The target is a bacterial GMP synthase, or possibly one domain of it, with this sequence: MRIGILQCDHVRTELQPKFGDYPQMFATMIHNQNPQHDLLNFAACDSELPDQTDLCEAYILTGSASSVYEDLQWIRDLESFVRSLHQQLIPTVGICFGHQLLAKALGGETMKSPKGWGVGIANHRVVANQDWMVPQVNEAKVLVSHQDQVTKLPAQARRILESEFCPNAMFQLGEHIIGCQGHPEFVPEYSHALMEMRKGRMPENVRQAGIDSLTKNTELGPLPLWIENFLKSHQKS

The starting design is a nanobody of 115 residues: QVQLQESGGGLVQAGGSLRLSCAVSGITVSTAILYWYRQAPGKQRELVAIIFIGGQPNYADSAKGRFTISRDNTKNTVYLQMDNLKPEDTAVYYCNALGGTGNYWGQGTQVTVSS

Computed backbone of the complex, before any changes:
Amino acid sequence: MRIGILQCDHVRTELQPKFGDYPQMFATMIHNQNPQHDLLNFAACDSELPDQTDLCEAYILTGSASSVYEDLQWIRDLESFVRSLHQQLIPTVGICFGHQLLAKALGGETMKSPKGWGVGIANHRVVANQDWMVPQVNEAKVLVSHQDQVTKLPAQARRILESEFCPNAMFQLGEHIIGCQGHPEFVPEYSHALMEMRKGRMPENVRQAGIDSLTKNTELGPLPLWIENFLKSHQKS
Amino acid sequence: QVQLQESGGGLVQAGGSLRLSCAVSGITVSTAILYWYRQAPGKQRELVAIIFIGGQPNYADSAKGRFTISRDNTKNTVYLQMDNLKPEDTAVYYCNALGGTGNYWGQGTQVTVSS
């Protein structure tokens, strides 16, 4: 399957030598599950979008330090592109910022959360099962790093994952759109590095709890495989 | 400028072995995902092997168990060890690097496996 990565930011230059930029993180997640996917990168944050929506068979939106409600031209252009993807029923996956942008562009709401930062490993209840959610689990642990949350889902969207901290942690709209607040493309070492760089930007107890959550005994949920199964379910022979 | 230079191709009898090398300049191989692709005449380019930034490999089904991808960070070089070669492995082999936001390709090296 040809998949377009809509890059919405860059990994900090100090971290790129060890962890790569978003294209490498997403390629690692995707190709570890299925090395047959053909990946094209579009730096949406630098105003690069495909000329036509059907250039790729599916799209994935990355995270960003930007907020979806900022008055930036590249965000408005990306919202318009996402609405066209939805109109044409093109499979689309949104991660973190991308999850929030999908929700906002399609009739939902995203806001800075009064609950503050979500960091480290967060546990979620599965509240709806879809055919692509194999293996089936009752709970899923995901690495998270966000201040904003989706506060209202688009009409007809179905909540998939929830927690008390983040009620709309994952959703599906139609058969062709999924959004996830967490980062299946992160590794624990990257999350640790981010929390170290953000010392003083969040309450110390929140930061330290996030760091402490990164234990060797924590198994992350099957979101990379779920995303693969979702994409594969839309693949034409 | 980023440059990828493949070497080590050639003619080999079926059941033989070859080691391909990809010398990389302009980027550091430890900060990129490295791929080997191949293209037989009249066919689409296909993936052979991946080595991720963390050093773990992944393989296409046609290569699994016979081919080994590796890298040497001190020489900034990626390798493809090909064992038990078959006539079906005859192709031009390409090194590919996804580094930063760039996607870089080598010019390819011919591998020909005679029966």
């Amino acid at each position: 399957m040809r998949i377009g990565i809509l890059q919405c930011d860059h990994v900090r230059t100090e971290l790129q030598p060890k962890f790569g930029d978003y294209p490498q993180m997403f390629a690692t997640m995707i190709h570890n599950q299925n090395p047959q996917h053909d990946l094209l990168n579009f730096a949406a944050c630098d105003s690069e979008l495909p000329d036509q929506t059907d250039l790729c068979e599916a799209y994935i939106l990355t995270g960003s330090a930007s907020s979806v409600y900022e008055d930036l031209q590249w965000i408005r252009d990306l919202e318009s592109f996402v609405r066209s993807l939805h109109q044409q029923l093109i499979p689309t996956v949104g991660i973190c910022f991308g999850h929030q942008l999908l929700a906002k562009a399609l009739g939902g709401e995203t806001m800075k959360s009064p609950k503050g930062w979500g960091v480290g490993i967060a546990n979620h209840r599965v509240v709806a099962n879809q055919d692509w959610m194999v293996p089936q689990v009752n709970e899923a642990k995901v690495l998270v790093s966000h201040q904003d949350q989706v506060t209202k889902l688009p009409a007809q969207a179905r909540r998939i994952l929830e927690s008390e901290f983040c009620p709309n942690a994952m959703f599906q709209l139609g058969e062709h759109i999924i959004g996830c607040q967490g980062h299946p493309e992160f590794v624990p070492e990257y999350s640790h590095a981010l929390m170290e760089m953000r010392k003083g930007r969040m309450p110390e107890n929140v930061r330290q709890a996030g760091i402490d959550s990164l234990t060797k005994n924590t198994e992350l949920g099957p979101l990379p495989l779920w995303i693969e199964n979702f994409l594969k379910s839309h693949q034409k022979s | 400028q980023v440059q990828l230079q493949e070497s080590g191709g050639g003619l080999v009898q079926a059941g033989g072995s070859l080691r391909l090398s990809c010398a990389v300049s302009g980027i550091t191989v430890s900060t990129a995902i490295l791929y080997w692709y191949r293209q037989a005449p009249g066919k689409q380019r296909e993936l052979v092997a991946i080595i991720f930034i963390g050093g773990q490999p992944n393989y296409a089904d046609s290569a699994k168990g016979r081919f080994t991808i590796s890298r040497d960070n001190t020489k900034n070089t990626v390798y493809l060890q090909m064992d038990n070669l078959k006539p079906e492995d005859t192709a031009v082999y390409y090194c590919n690097a996804l580094g930063g936001t760039g996607n870089y390709w080598g010019q390819g090296t011919q591998v020909t496996v005679s029966s």

Residues are numbered sequentially along each chain, without an antibody numbering scheme. Nothing here is measured in a lab: both the structures and the effect of each mutation are computed predictions.

The nanobody sits mainly against a helical stretch of the target. In CDR1, Thr31 rests on the target's Pro17, Ile33 lies against Gln24 and Ala27, and Tyr35 both leans on His31 and hydrogen bonds to it. In CDR2, Phe52 covers the target's Thr28, His31 and Asn32, while Ile53 meets Gln24. The CDR3 residues Leu98 and Gly100 make backbone hydrogen bonds to that same glutamine, and the framework's Leu47 touches Pro35 in a target loop. Each variant is built from, and compared with, the best design so far, called the parent sequence.

True or false: Ile33Arg changes the nanobody's predicted binding very little.

False; predicted binding deteriorates sharply. The binder's Ile33 lies against Gln24 and Ala27 on the target helix, and with arginine there the complex has no reliable modelled arrangement. A compact, water-avoiding side chain suits the small methyl group of an alanine, whereas a long, charged one is probably hard to bury there. Ile33 stays.

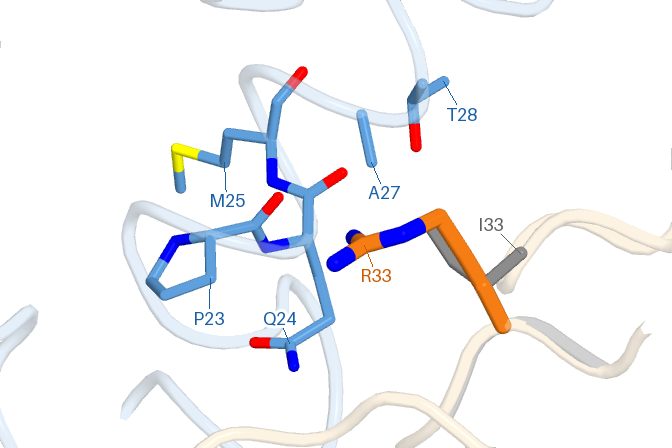
Ile33Arg, laid onto the earlier design's pose near the target's Gln24, Ala27 and Thr28, with the old side chain in gray, the new one in orange and target residues in blue. These views use one predicted model apiece and draw its polar contacts as dashes; the text goes by what most predictions agree on, which may be fewer bonds.

Suppose I only have budget for variants predicted to improve binding. Does Ile33Leu with Tyr35Met qualify?

It doesn't; computed binding goes down a long way. The parent sequence uses these two CDR1 positions to hold the target's Gln24, Ala27 and His31, and the variant cannot be placed with any confidence. Leucine branches differently from isoleucine, and methionine has neither tyrosine's ring nor its hydroxyl. Either change could be responsible, and neither is kept.

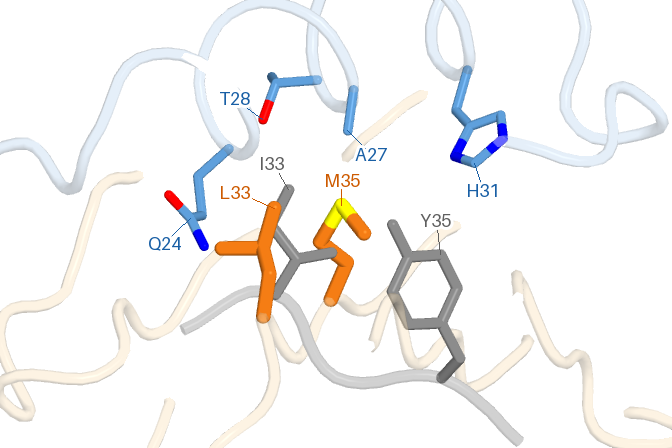
Ile33Leu and Tyr35Met, with the target's Gln24, Ala27, Thr28 and His31.

Does Thr31Met hurt the nanobody's predicted binding?

Yes, it is predicted to hurt badly. Thr31 in the binder's CDR1 rests on the target's Pro17, but with methionine no dependable pose emerges. Methionine can pack well against proline in general, so the difficulty may be its greater length or the loss of threonine's branched shape and hydroxyl. The threonine is retained.

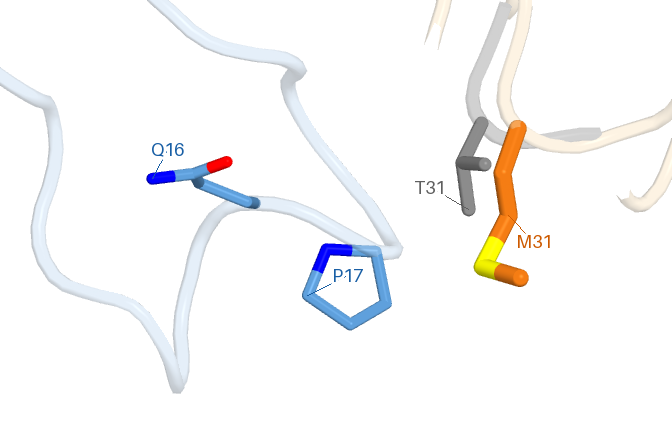
Thr31Met beside the target's Gln16 and Pro17.

In deciding which designs to keep, should we expect Leu34Met with Thr101Ser to bind worse than the parent sequence?

No, it should bind better, according to the prediction. Position 34 in CDR1 has no consistent contact with the target as either leucine or methionine. Thr101 in CDR3 only grazes the target's Gln7, His10, Asp21 and Asn41, and the smaller serine makes no lasting contact in this variant. The contacts therefore do not explain the gain, and it cannot be assigned to one mutation. Both enter the parent sequence.

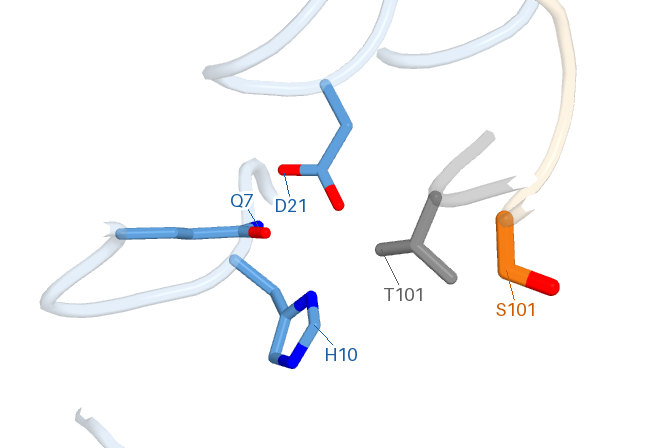
Thr101Ser, with the target's Gln7, His10 and Asp21.

If you tried Thr31Asn together with Ile50Lys, what outcome would you anticipate?

A steep decline in predicted binding. Before the change, the binder's Thr31 meets Pro17, and Ile50 in CDR2 nestles against the target's His31 and Pro35. Afterwards the nanobody's position is uncertain. Asparagine offers proline a more polar surface, and lysine brings a charge to a spot where a hydrocarbon side chain meets two rings. Both are plausible costs, but this pair does not separate them, and it is dropped.

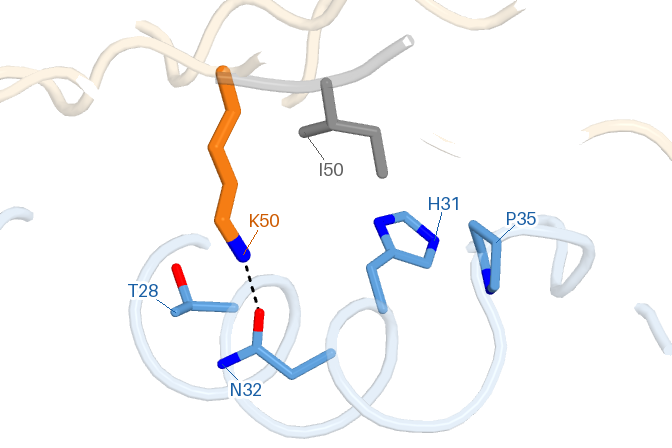
Ile50Lys, with the target's Thr28, His31, Asn32 and Pro35.

True or false: compared with the parent sequence, Ile53Leu makes little difference to predicted binding.

False; predicted binding improves. Isoleucine at this CDR2 position touches the target's Gln24, whereas leucine settles against Phe19. The two side chains are the same size, but leucine branches farther from the backbone, which may let it reach the aromatic ring, a better match for a hydrophobic side chain than glutamine is. Leu53 is carried forward.

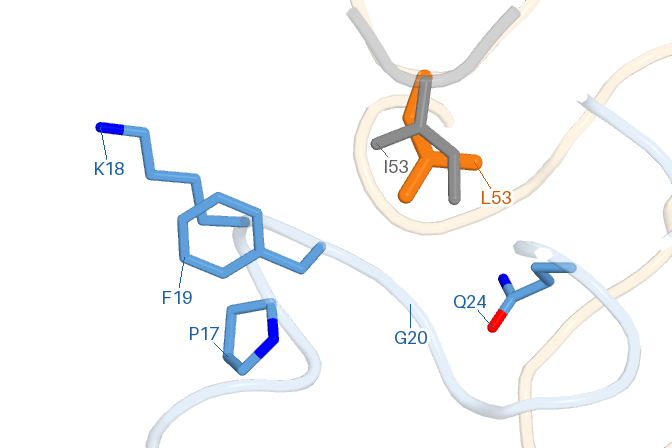
Ile53Leu near the target's Pro17, Lys18, Phe19, Gly20 and Gln24.

With a budget only for predicted improvements, would Thr31Gly make the cut?

It wouldn't; modelled binding goes down. In the current parent sequence, the binder's Thr31 both contacts Pro17 and makes a backbone hydrogen bond to the target's Gln24. Glycine keeps the hydrogen bond but has no side chain to lay on the proline, and it may also loosen the loop. Taken with the larger loss for methionine, this suggests that the site suits a small side chain, so Thr31 remains.

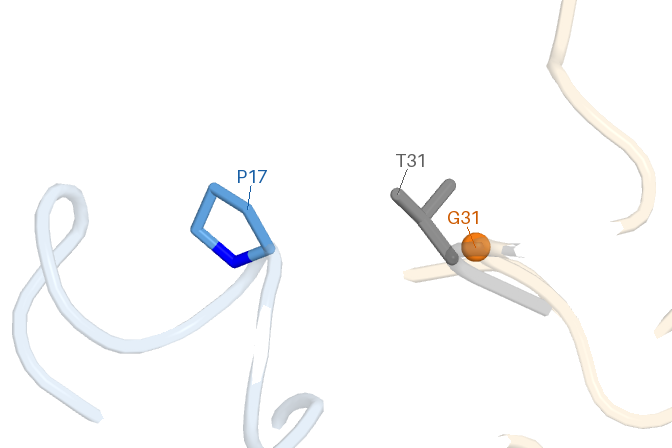
Thr31Gly next to the target's Pro17.

Is Tyr35Phe expected to hurt binding?

Yes, the expected damage is large. The binder's Tyr35 lies against the target's His31 and hydrogen bonds to it, while the phenylalanine variant yields no trustworthy pose. Since the mutation removes only a hydroxyl group, that hydrogen bond is probably an important anchor, which the ring alone cannot replace. The parent sequence is unchanged.

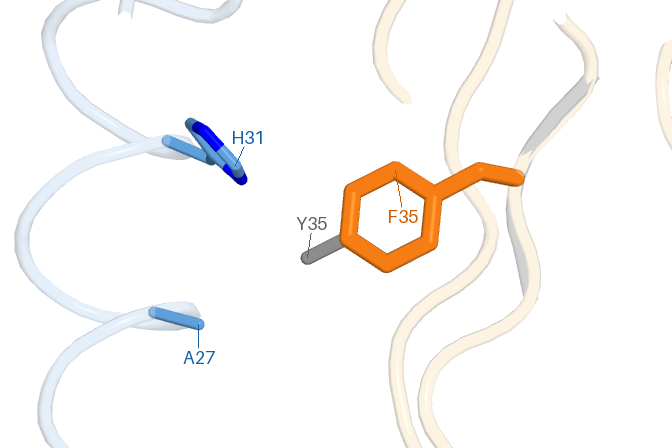
Tyr35Phe, laid onto the earlier design's pose, with the target's Ala27 and His31.

May I ask whether the Gly102Lys variant should bind worse than the parent sequence?

No, it is predicted to bind far better. Neither glycine nor lysine at this CDR3 position keeps up any contact with the target, so the contacts offer no explanation. Replacing glycine restricts the backbone and might steady the loop that carries Leu98 and Gly100, but that is conjecture. Lys102 joins the parent sequence.

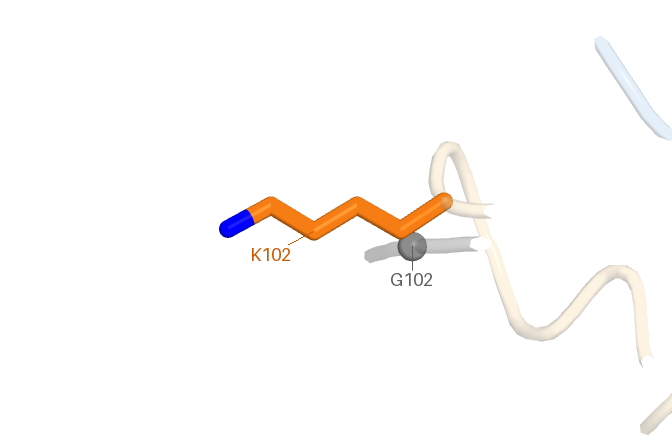
Gly102Lys, with no target residue close enough to be drawn.

What would you anticipate from Tyr35His?

A large drop in computed binding. Where the binder's tyrosine both presses against the target's His31 and hydrogen bonds to it, histidine only brushes it. Histidine is aromatic and can form hydrogen bonds, but it is shorter, and its polar atoms probably fall short of where the tyrosine hydroxyl sits. Tyr35 is kept.

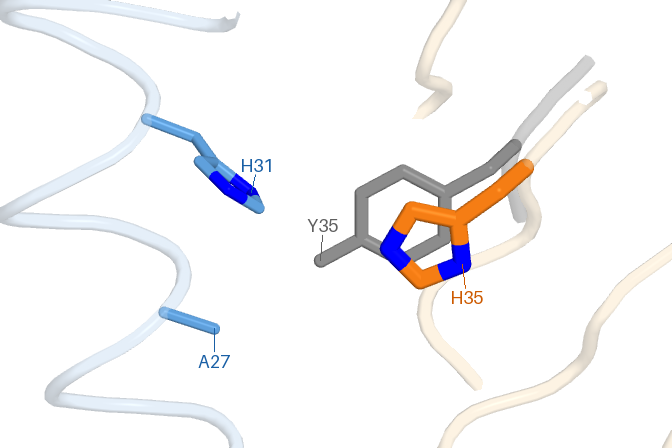
Tyr35His, with the target's Ala27 and His31.

True or false: Tyr35Ser leaves predicted binding about where it is.

False; predicted binding falls heavily. Serine loses the hold on the target's His31 and finds no other regular partner. The binder also loses the contacts of Ile50 with Pro35 and of Leu53 with Phe19, so the disturbance spreads into CDR2. Read alongside phenylalanine and histidine, this suggests that position 35 needs a hydroxyl held at the far end of a ring. The serine is discarded.

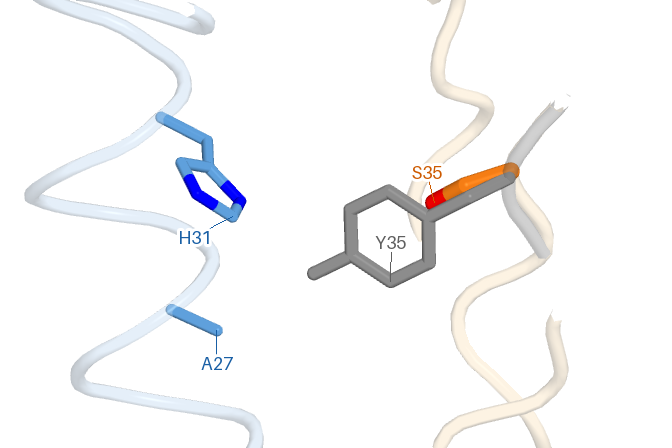
Tyr35Ser, with the target's Ala27 and His31.

If only a predicted gain justifies the expense, does Phe52Ile with Asn58Thr qualify?

It doesn't; predicted binding is much weaker. In CDR2, the broad ring of Phe52 spans the target's Thr28, His31 and Asn32, while isoleucine reaches only Thr28. The binder's Asn58 hydrogen bonds to the backbone of His31, and threonine trades that bond for contact with Pro35.

The rest of the interface shifts too. The binder's Leu53 moves from Phe19 to Gln24, Leu98 moves its packing from Gln24 to Pro23, Thr31 loses its backbone bond to Gln24, and Ser101 gains a hydrogen bond to Gln7. The new contacts apparently do not make up for the lost ones, though the blame cannot be divided between the mutations. Neither is carried forward.

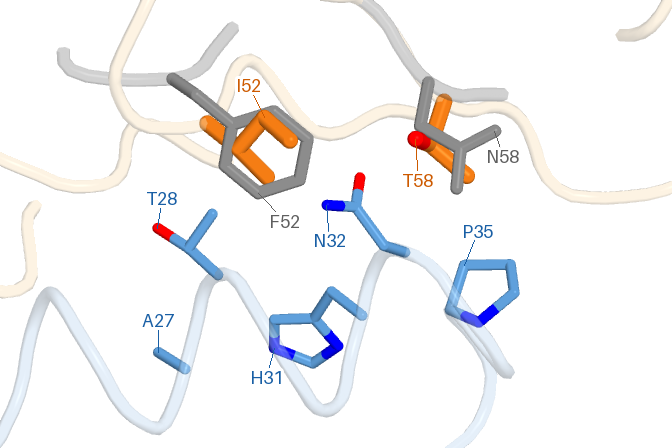
Phe52Ile and Asn58Thr, with the target's Ala27, Thr28, His31, Asn32 and Pro35.

Does Ser101Leu harm predicted binding?

Yes, severely. In the parent sequence as it now stands, Ser101 in CDR3 makes a backbone hydrogen bond to Asn41 on a target strand. With leucine, no convincing bound arrangement is found. The nearby target surface includes the polar Gln7, His10 and Asp21, so a bulky hydrophobic group may crowd it and keep the backbone from approaching. Ser101 stays.

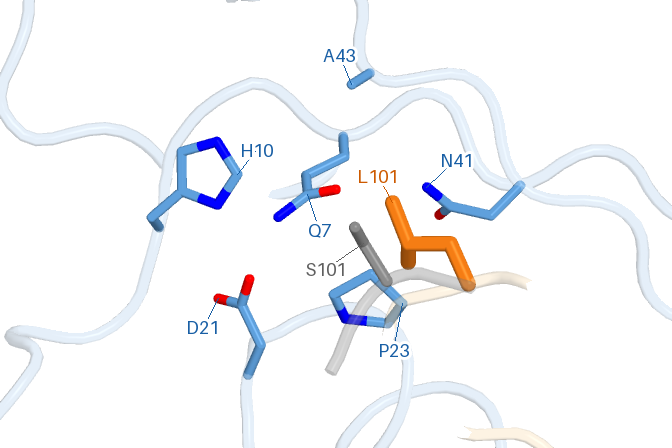
Ser101Leu among the target's Gln7, His10, Asp21, Pro23 and Asn41.

Should we expect Tyr59Arg with Gly100His to bind worse than the parent sequence?

Yes, far worse in the prediction. Tyr59 in CDR2 has only a glancing contact with the target's Pro35, and arginine has no persistent one. In CDR3, Gly100 makes a backbone hydrogen bond to the target's Gln24, while histidine bonds to Gln16 instead. Adding a side chain may pull the loop away from Gln24, although the arginine could also contribute. Both mutations are set aside.

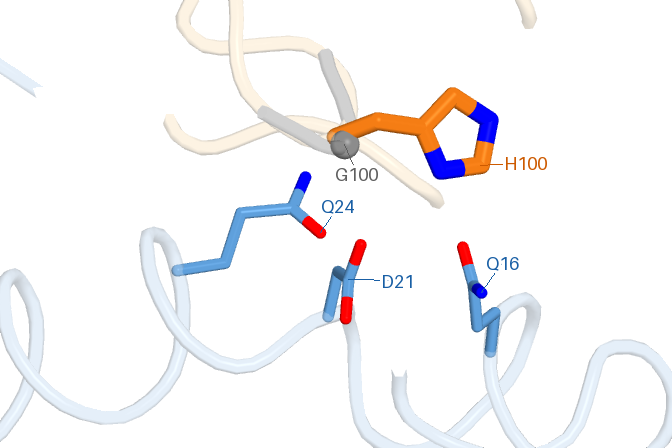
Gly100His near the target's Gln16, Asp21 and Gln24.

Which design comes out best overall?

It is the one carrying Leu34Met, Ile53Leu, Thr101Ser and Gly102Lys. It has a confidently modelled interface and is predicted to bind far better than the starting design.

Its sequence is: QVQLQESGGGLVQAGGSLRLSCAVSGITVSTAIMYWYRQAPGKQRELVAIIFLGGQPNYADSAKGRFTISRDNTKNTVYLQMDNLKPEDTAVYYCNALGGSKNYWGQGTQVTVSS

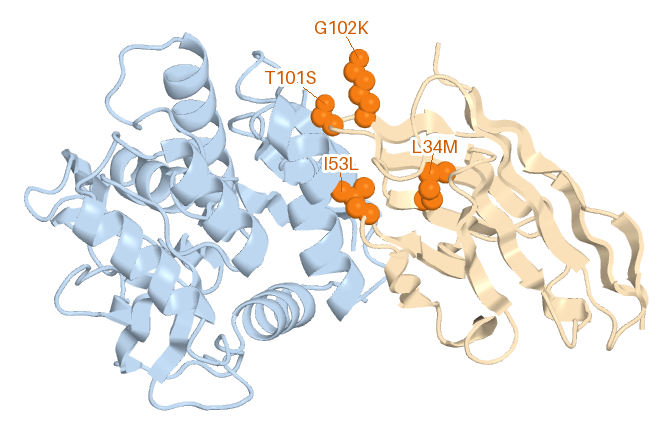
The whole final complex, with the target in pale blue, the binder in pale orange and the side chains that differ from the start as orange spheres.

What does this target want from a binder?

The predictions favor a close fit around the target's His31 and Gln24. His31 is held by the ring and hydroxyl of the binder's Tyr35, the aromatic face of Phe52, the hydrophobic Ile50 and a hydrogen bond from Asn58 to its backbone. Tyrosine at 35 is the best-supported requirement, since the other three are changed only in pairs of mutations. Gln24 takes backbone hydrogen bonds from Thr31, Leu98 and Gly100, with the compact Ile33 alongside.

Around that core, the predictions favor threonine at 31 against the target's Pro17, leucine at 53 against Phe19, and a small residue at 101, whose backbone reaches Asn41. Leu47 and Ile50 provide hydrophobic cover for Pro35. Lysine is favored over glycine at 102 despite having no steady target partner, and Met34 is supported only together with Ser101.

The changes to avoid, on these predictions, are arginine at 33, a long side chain or none at 31, bulky hydrophobic residues at 101 and any of the tested replacements for Tyr35. Lysine at 50, a smaller residue at 52 and a side chain at 100 are also suspect, though none is tested alone.